Nanobody variants against the bacterial sulfurtransferase TusA

The nanobody covered a face of TusA where helices lie beside β-strands, a surface of mixed hydrophobic, polar and charged side chains. All structures and binding changes described here were computed, and none was measured. Residues are numbered sequentially along each chain, not by an antibody scheme.

Target: MRSRHGLSMRPEPADGSGTETVLDLRGLACPQPVLRAKRALRTVPAGTVLVLECTDPLTVIDIPHFARQTGHRLLGQAESDGLYVFRLMKRH

Starting nanobody: EVQLVESGGGLVQPGRSLTLSCAASGFTVSSFNVGWYRQAPGKQRELVAAIANGRPGYADSVKGRFTISRDNAKNSIYLQMNSLRPEDTALYYCAAVLWENPNLEYWGQGTQVTVSS

Predicted structure:
Amino acid sequence: MRSRHGLSMRPEPADGSGTETVLDLRGLACPQPVLRAKRALRTVPAGTVLVLECTDPLTVIDIPHFARQTGHRLLGQAESDGLYVFRLMKRH
Amino acid sequence: EVQLVESGGGLVQPGRSLTLSCAASGFTVSSFNVGWYRQAPGKQRELVAAIANGRPGYADSVKGRFTISRDNAKNSIYLQMNSLRPEDTALYYCAAVLWENPNLEYWGQGTQVTVSS
Repeated sequence: MRSRHGLSMRPEPADGSGTETVLDLRGLACPQPVLRAKRALRTVPAGTVLVLECTDPLTVIDIPHFARQTGHRLLGQAESDGLYVFRLMKRH
Repeated sequence: EVQLVESGGGLVQPGRSLTLSCAASGFTVSSFNVGWYRQAPGKQRELVAAIANGRPGYADSVKGRFTISRDNAKNSIYLQMNSLRPEDTALYYCAAVLWENPNLEYWGQGTQVTVSS
């Protein structure tokens, strides 16, 4: 059972780039989305793509900055009506 | 060359206001998502305000006291800081991140704000 603000990971069907795991970070304020992503990255193998679902506008700066600082790869991002979705691949 | 240059920091008493400015050169600030980070001695850097795809956002610790804005004609971003508290004491940096290529990330060198009696 998934909590509203807890660490929630579910696999997405593979698309040929590896396993995707969705992290529901909606409603969380900075710095929580980055802290939750960092925690989740410790529990998945290299090549896993975390799909980060965020609503805090601060994530638009904070998530790319985190990826750059840690060397993980930001594969893409999208925005619709205040939902910000980031696809972050664990390297190594 | 790309630069972000912060100014407007200083020593102020609690309850007073400051306006920080960040002048951008070498790129058009309106094409970027922009924000203000701060770092207090011995603490991790924290993002306190941003304009992301046209939407302002704020950290809980500054909501209602700080206002971020952008002046495209001056290619600048601002942080209006009202009702300053000692815990707002920090080195303040502006940052810009391009939505289309978020690996393009620019930072200023920072301006010091000290809130003390």

Each mutant was made from the incumbent, the best design up to that point, and compared with it. All changes were in the nanobody.

G57H replaced a CDR2 glycine that grazed target Pro57 and Leu58. The change was predicted to be tolerated, and the start remained the incumbent. Histidine packed against both residues, but nanobody Ala52 lost its contacts, perhaps cancelling the gain.

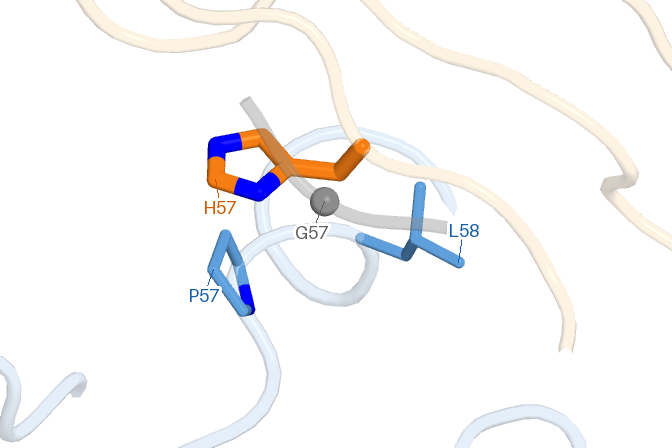
G57H beside target Pro57 and Leu58, with the old residue gray, the new one orange and the target blue. Throughout, dashed lines are the polar contacts of just the one model drawn; the discussion ignores those that don't recur across predictions.

V97F and W99H altered CDR3, where Val97 touched target Ile61 and Trp99 lay across target Val60, Gln77, Ala78 and Glu79, making a backbone hydrogen bond to Gln77. Expected affinity hardly moved, and neither change was kept. Phe97 still met Ile61, while His99 found no lasting partner. A new hydrogen bond from nanobody Asn53 to target Glu79 may have compensated.

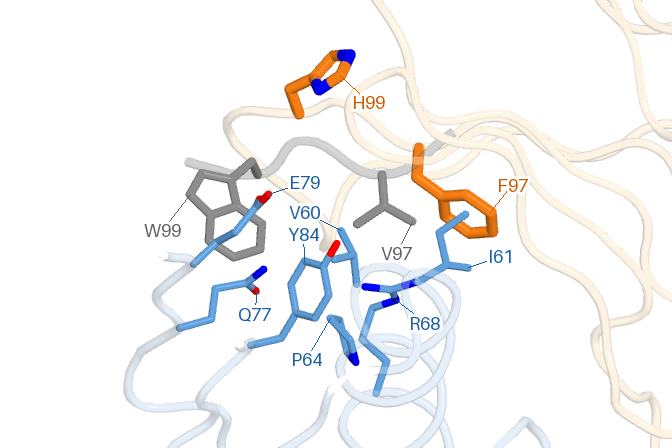
V97F and W99H near target Val60, Ile61, Gln77 and Glu79.

A52V and E105D changed a CDR2 alanine resting on target Pro57 and Val60, and a CDR3 glutamate that hydrogen-bonded to target His65 and touched Arg68. The modelled interface improved, making this mutant the incumbent. Val52 offered more hydrophobic surface to the same partners, and Asp105 traded the His65 bond for a salt bridge with Arg68. Either could have helped.

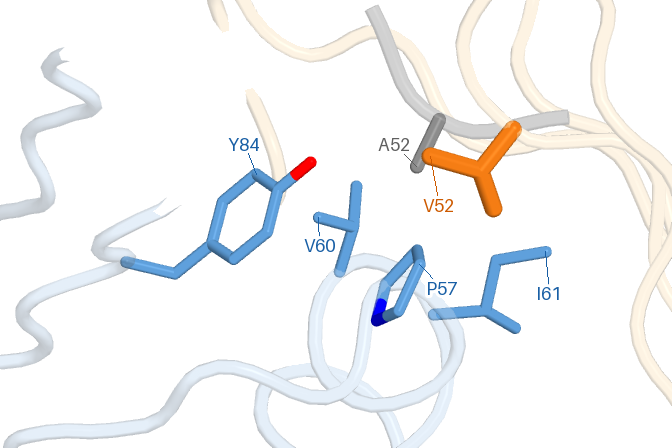
A52V among target Pro57, Val60, Ile61 and Tyr84.

N53R, G57H and D105E came together. In CDR2, Asn53 had skimmed target Tyr84 and Gly57 target Leu58, while Asp105 paired with target Arg68. The combination was predicted to strengthen binding and was carried forward. Arg53 formed a salt bridge with target Glu79, His57 covered target Pro57 and Leu58, and Glu105 engaged both His65 and Arg68. The wider CDR2 contact was a plausible cause, though no change was isolated.

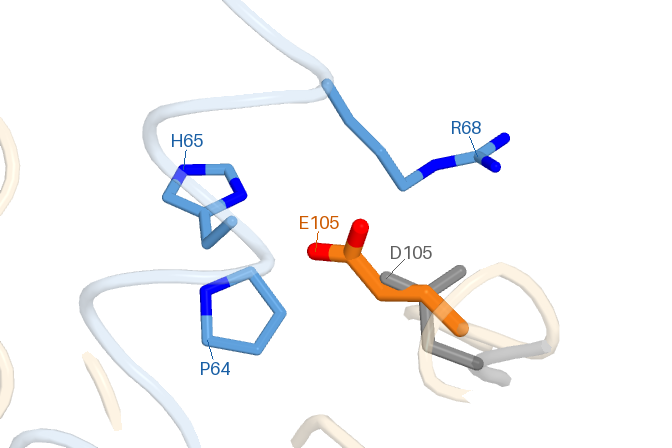
D105E beside target Pro64, His65 and Arg68.

E105D alone then shortened the glutamate that bonded to target His65 and Arg68. This was expected to enhance affinity, and the mutant became the incumbent. Asp105 lost the salt bridge but still touched both residues and hydrogen-bonded to His65. Framework Gln44, Arg45 and Tyr93 now reached target Leu35, Gln69 and His65, respectively, suggesting that the shorter side chain let the framework settle closer.

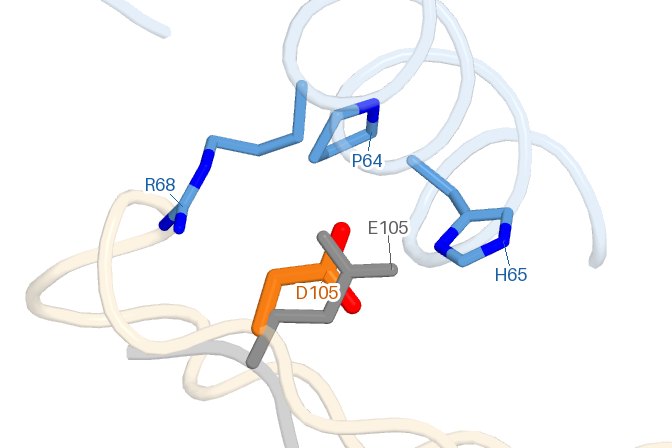
E105D beside target Pro64, His65 and Arg68.

R53S, W99P and D105E replaced the arginine paired with target Glu79, the tryptophan spanning target Val60 and the strands, and the aspartate at target His65 and Arg68. The modelled interface deteriorated sharply. Ser53 and Pro99 made no stable contacts, and the recent framework contacts vanished, although Glu105 regained its salt bridge. The losses probably added up.

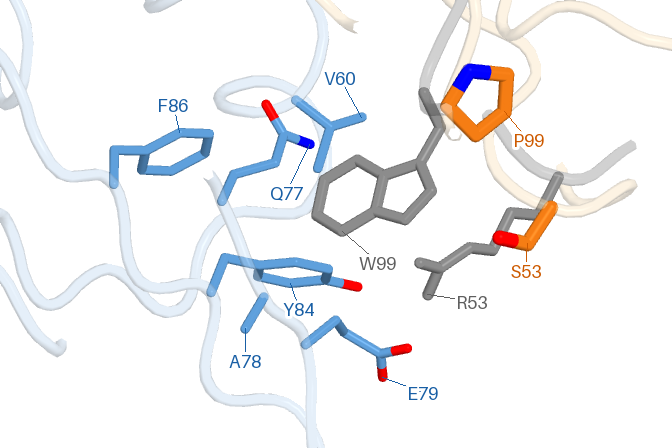
W99P and R53S near target Val60, Gln77, Glu79 and Tyr84.

N33I and D105Y changed a CDR1 asparagine lying against target Val60 and Ile61, and the aspartate at target His65 and Arg68. The pair was predicted to weaken binding. Ile33 touched only Val60, while Tyr105 kept the aspartate's partners and added target Pro64. Nanobody Gln44 left target Leu35, so the bulkier residues may have shifted the fit.

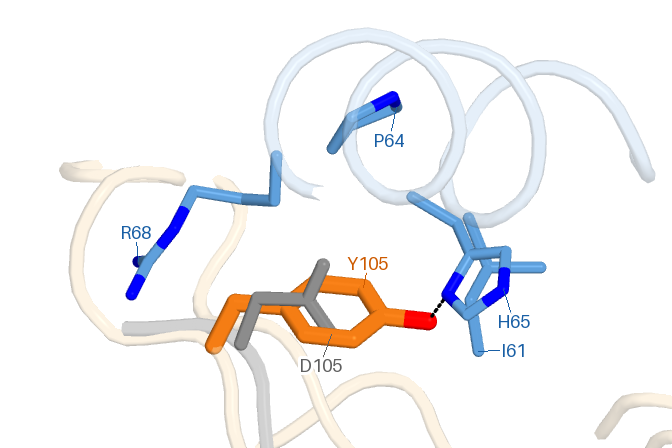
D105Y among target Ile61, Pro64, His65 and Arg68.

G35E put glutamate in place of a CDR1 glycine that brushed target Ile61. It was predicted to be severely damaging. No reliable bound arrangement emerged, possibly because a large charged side chain could not fit beside that hydrophobic residue.

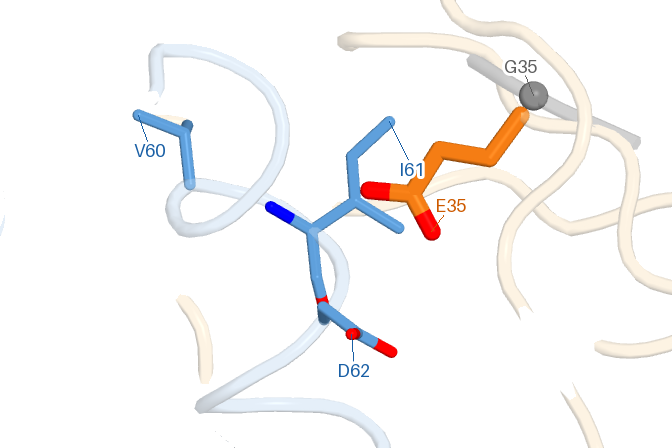
G35E laid onto the incumbent's pose, near target Val60, Ile61 and Asp62.

V52L enlarged the valine that sat on target Val60. The change was expected to reduce affinity greatly. Leucine reached target Pro57 and Ile61 as well, so the contacts did not explain the result, though crowding was a possibility.

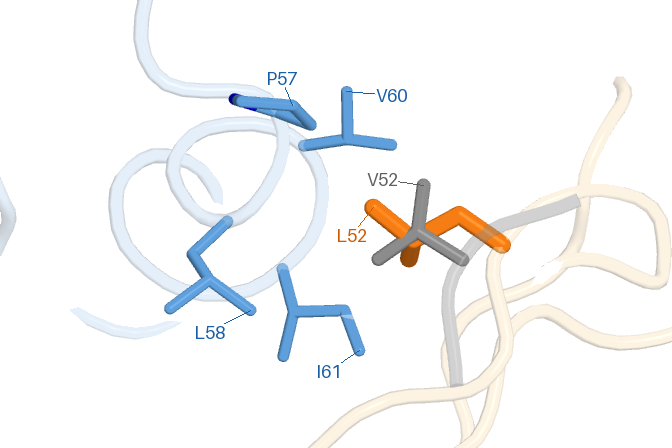
V52L among target Pro57, Leu58, Val60 and Ile61.

R53S and H57G trimmed the arginine at target Glu79 and the histidine over target Pro57 and Leu58. Together they were predicted to weaken binding substantially. The Glu79 salt bridge disappeared, Gly57 scarcely reached Leu58, and several framework contacts were lost, suggesting that CDR2 helped seat the whole nanobody.

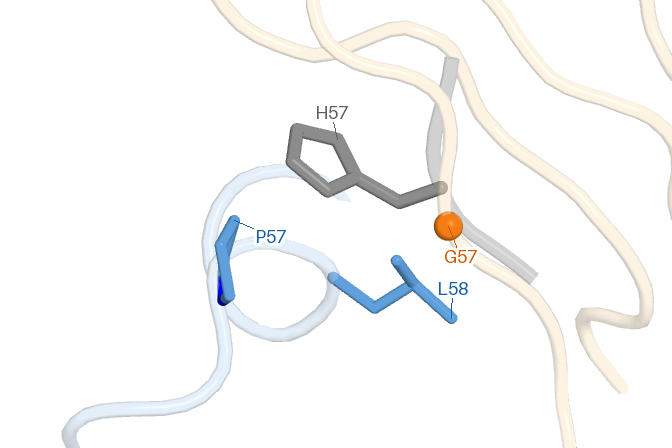
H57G beside target Pro57 and Leu58.

R53S by itself replaced the partner of target Glu79. Predicted binding was essentially unchanged, and the incumbent stayed. Serine made no lasting contact, so the salt bridge appeared dispensable. The preceding loss therefore probably came from H57G or from removing both side chains at once.

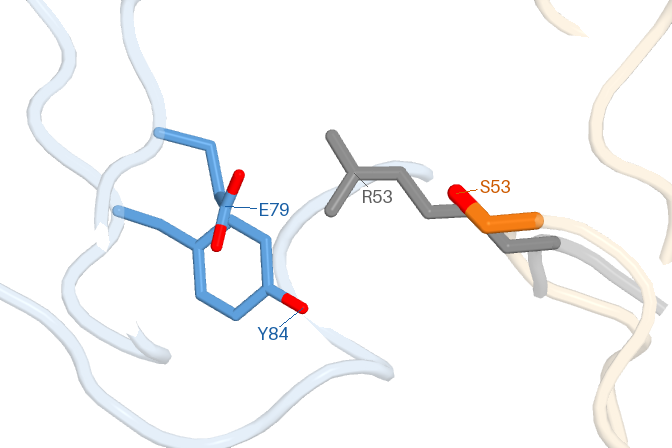
R53S near target Glu79 and Tyr84.

N33Y introduced an aromatic ring where asparagine met target Val60 and Ile61. A large deterioration of the modelled interface followed. Tyrosine touched the same pair, but framework contacts with target Leu35, Gln69 and His65 were lost, as though the ring had tilted the nanobody.

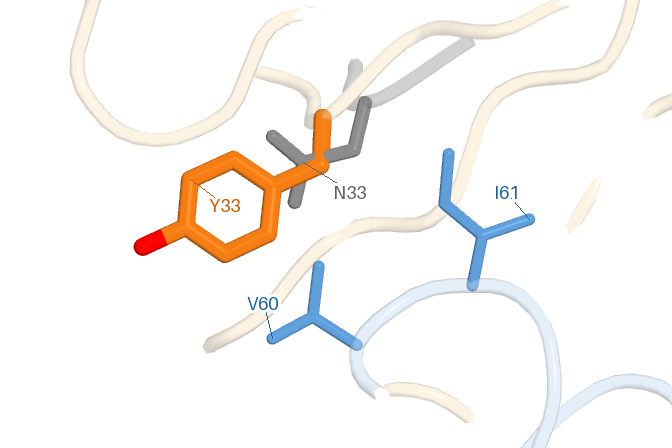
N33Y beside target Val60 and Ile61.

H57V exchanged the histidine on target Pro57 and Leu58 for valine. It was predicted to be tolerated, without displacing the incumbent. Valine covered both residues, implying that packing mattered more here than histidine's polar groups.

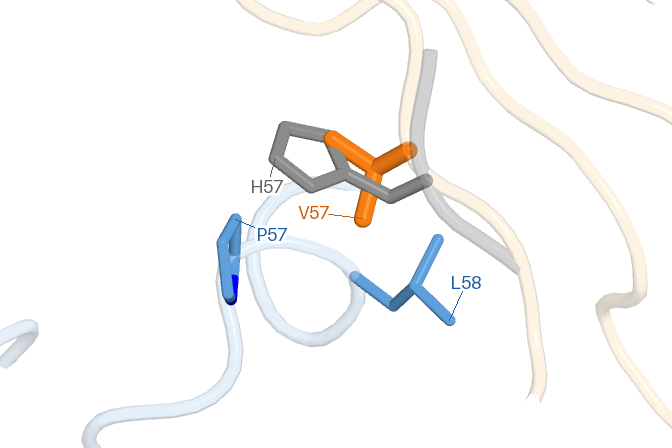
H57V beside target Pro57 and Leu58.

R53K, W99L and N103I changed the arginine at target Glu79, the tryptophan across the target strands, and a CDR3 asparagine with a backbone hydrogen bond to target Arg68. This mutant was expected to reduce affinity. Lys53 preserved the salt bridge, Leu99 touched target Val60, Pro64 and Gln77, and Ile103 met target Leu74. Nanobody Pro102 lost its hold on Pro64, Leu74 and Gln77, so a rearranged CDR3 was a likely cause.

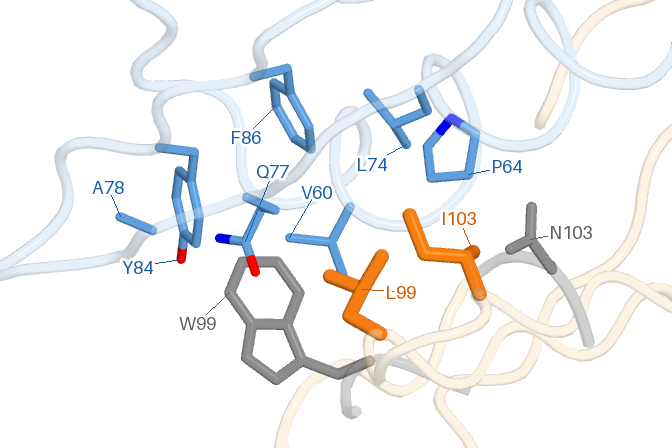
W99L and N103I near target Val60, Pro64, Leu74 and Gln77.

N33S and Y58N shrank the asparagine on target Val60 and Ile61 and a CDR2 tyrosine at the edge of target Leu58. The pair was predicted to be damaging. Ser33 retained only Ile61, Asn58 remained peripheral, and several framework contacts dropped away. Poorer coverage of Val60 may have contributed, but the two effects could not be separated.

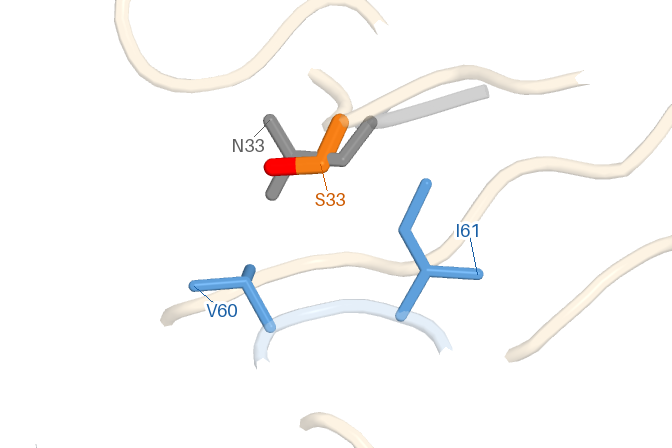
N33S beside target Val60 and Ile61.

A59V and W99L replaced a CDR2 alanine in slight contact with target Leu58 and the tryptophan over target Val60 and the strands. The modelled interface deteriorated markedly. Val59 only skimmed target Cys30 and Leu58, and Leu99 held no consistent contact. Losing the broad ring was a plausible cause, although A59V could have shared the blame.

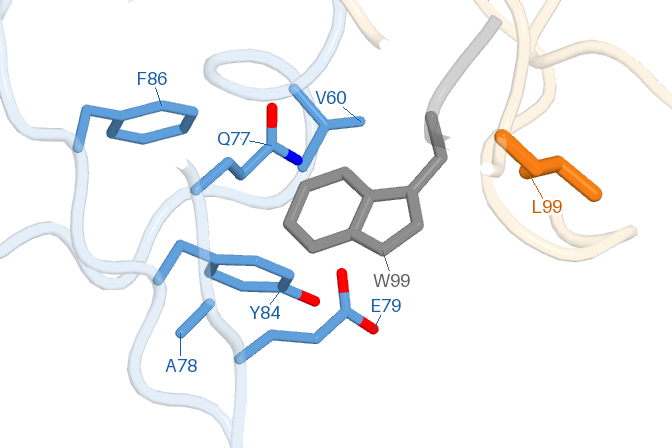
W99L near target Val60, Gln77, Ala78, Glu79 and Tyr84.

Y58I changed only the tyrosine that grazed target Leu58. It was predicted to weaken binding. Isoleucine did not engage the target, and nanobody Gln44 lost target Leu35. Direct contacts explained little, and the tyrosine may instead have supported the shape of CDR2.

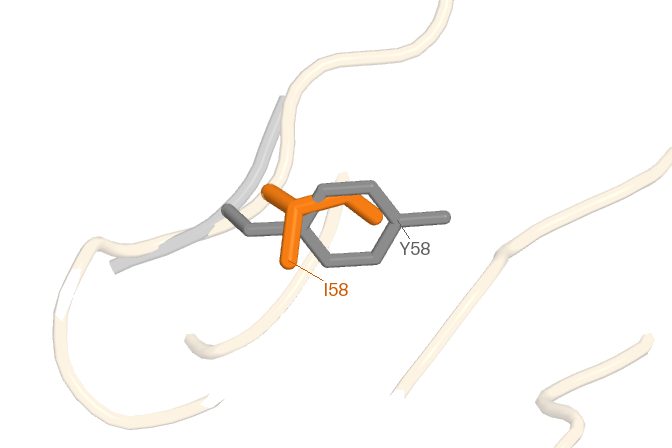
Y58I, with no target residue close enough to be drawn.

The best design overall was the one produced by the lone E105D change. It differed from the start by A52V, N53R, G57H and E105D, and was predicted to bind far better, with a confidently modelled interface.

Final nanobody: EVQLVESGGGLVQPGRSLTLSCAASGFTVSSFNVGWYRQAPGKQRELVAAIVRGRPHYADSVKGRFTISRDNAKNSIYLQMNSLRPEDTALYYCAAVLWENPNLDYWGQGTQVTVSS

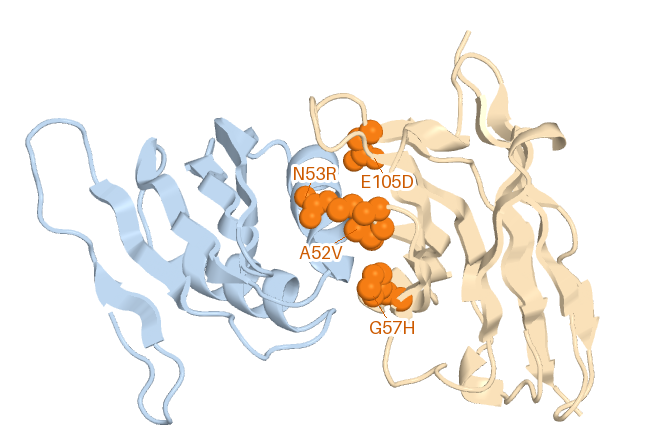
The final complex, with TusA pale blue, the nanobody pale orange and side chains that differ from the start as orange spheres.

The predictions favored a binder that covered TusA's hydrophobic Pro57, Leu58, Val60 and Ile61 with modestly sized side chains. On the nanobody, that meant asparagine at 33, valine rather than leucine at 52, and histidine or valine at 57, although histidine alone had not helped the start. Framework Tyr37 and Leu47, never varied, also lay on this patch. At target His65 and Arg68, the short aspartate was preferred at nanobody position 105. Nanobody Trp99 gave the broadest cover of the strands, with Pro102 alongside, though histidine at 99 was tolerated with Phe97 in the starting design. The salt bridge to target Glu79 appeared optional while His57 was present. The predictions argued against glutamate at 35, extra bulk at 33 or 52, replacing Tyr58, trimming 53 and 57 together, and the combinations carrying leucine or proline at 99.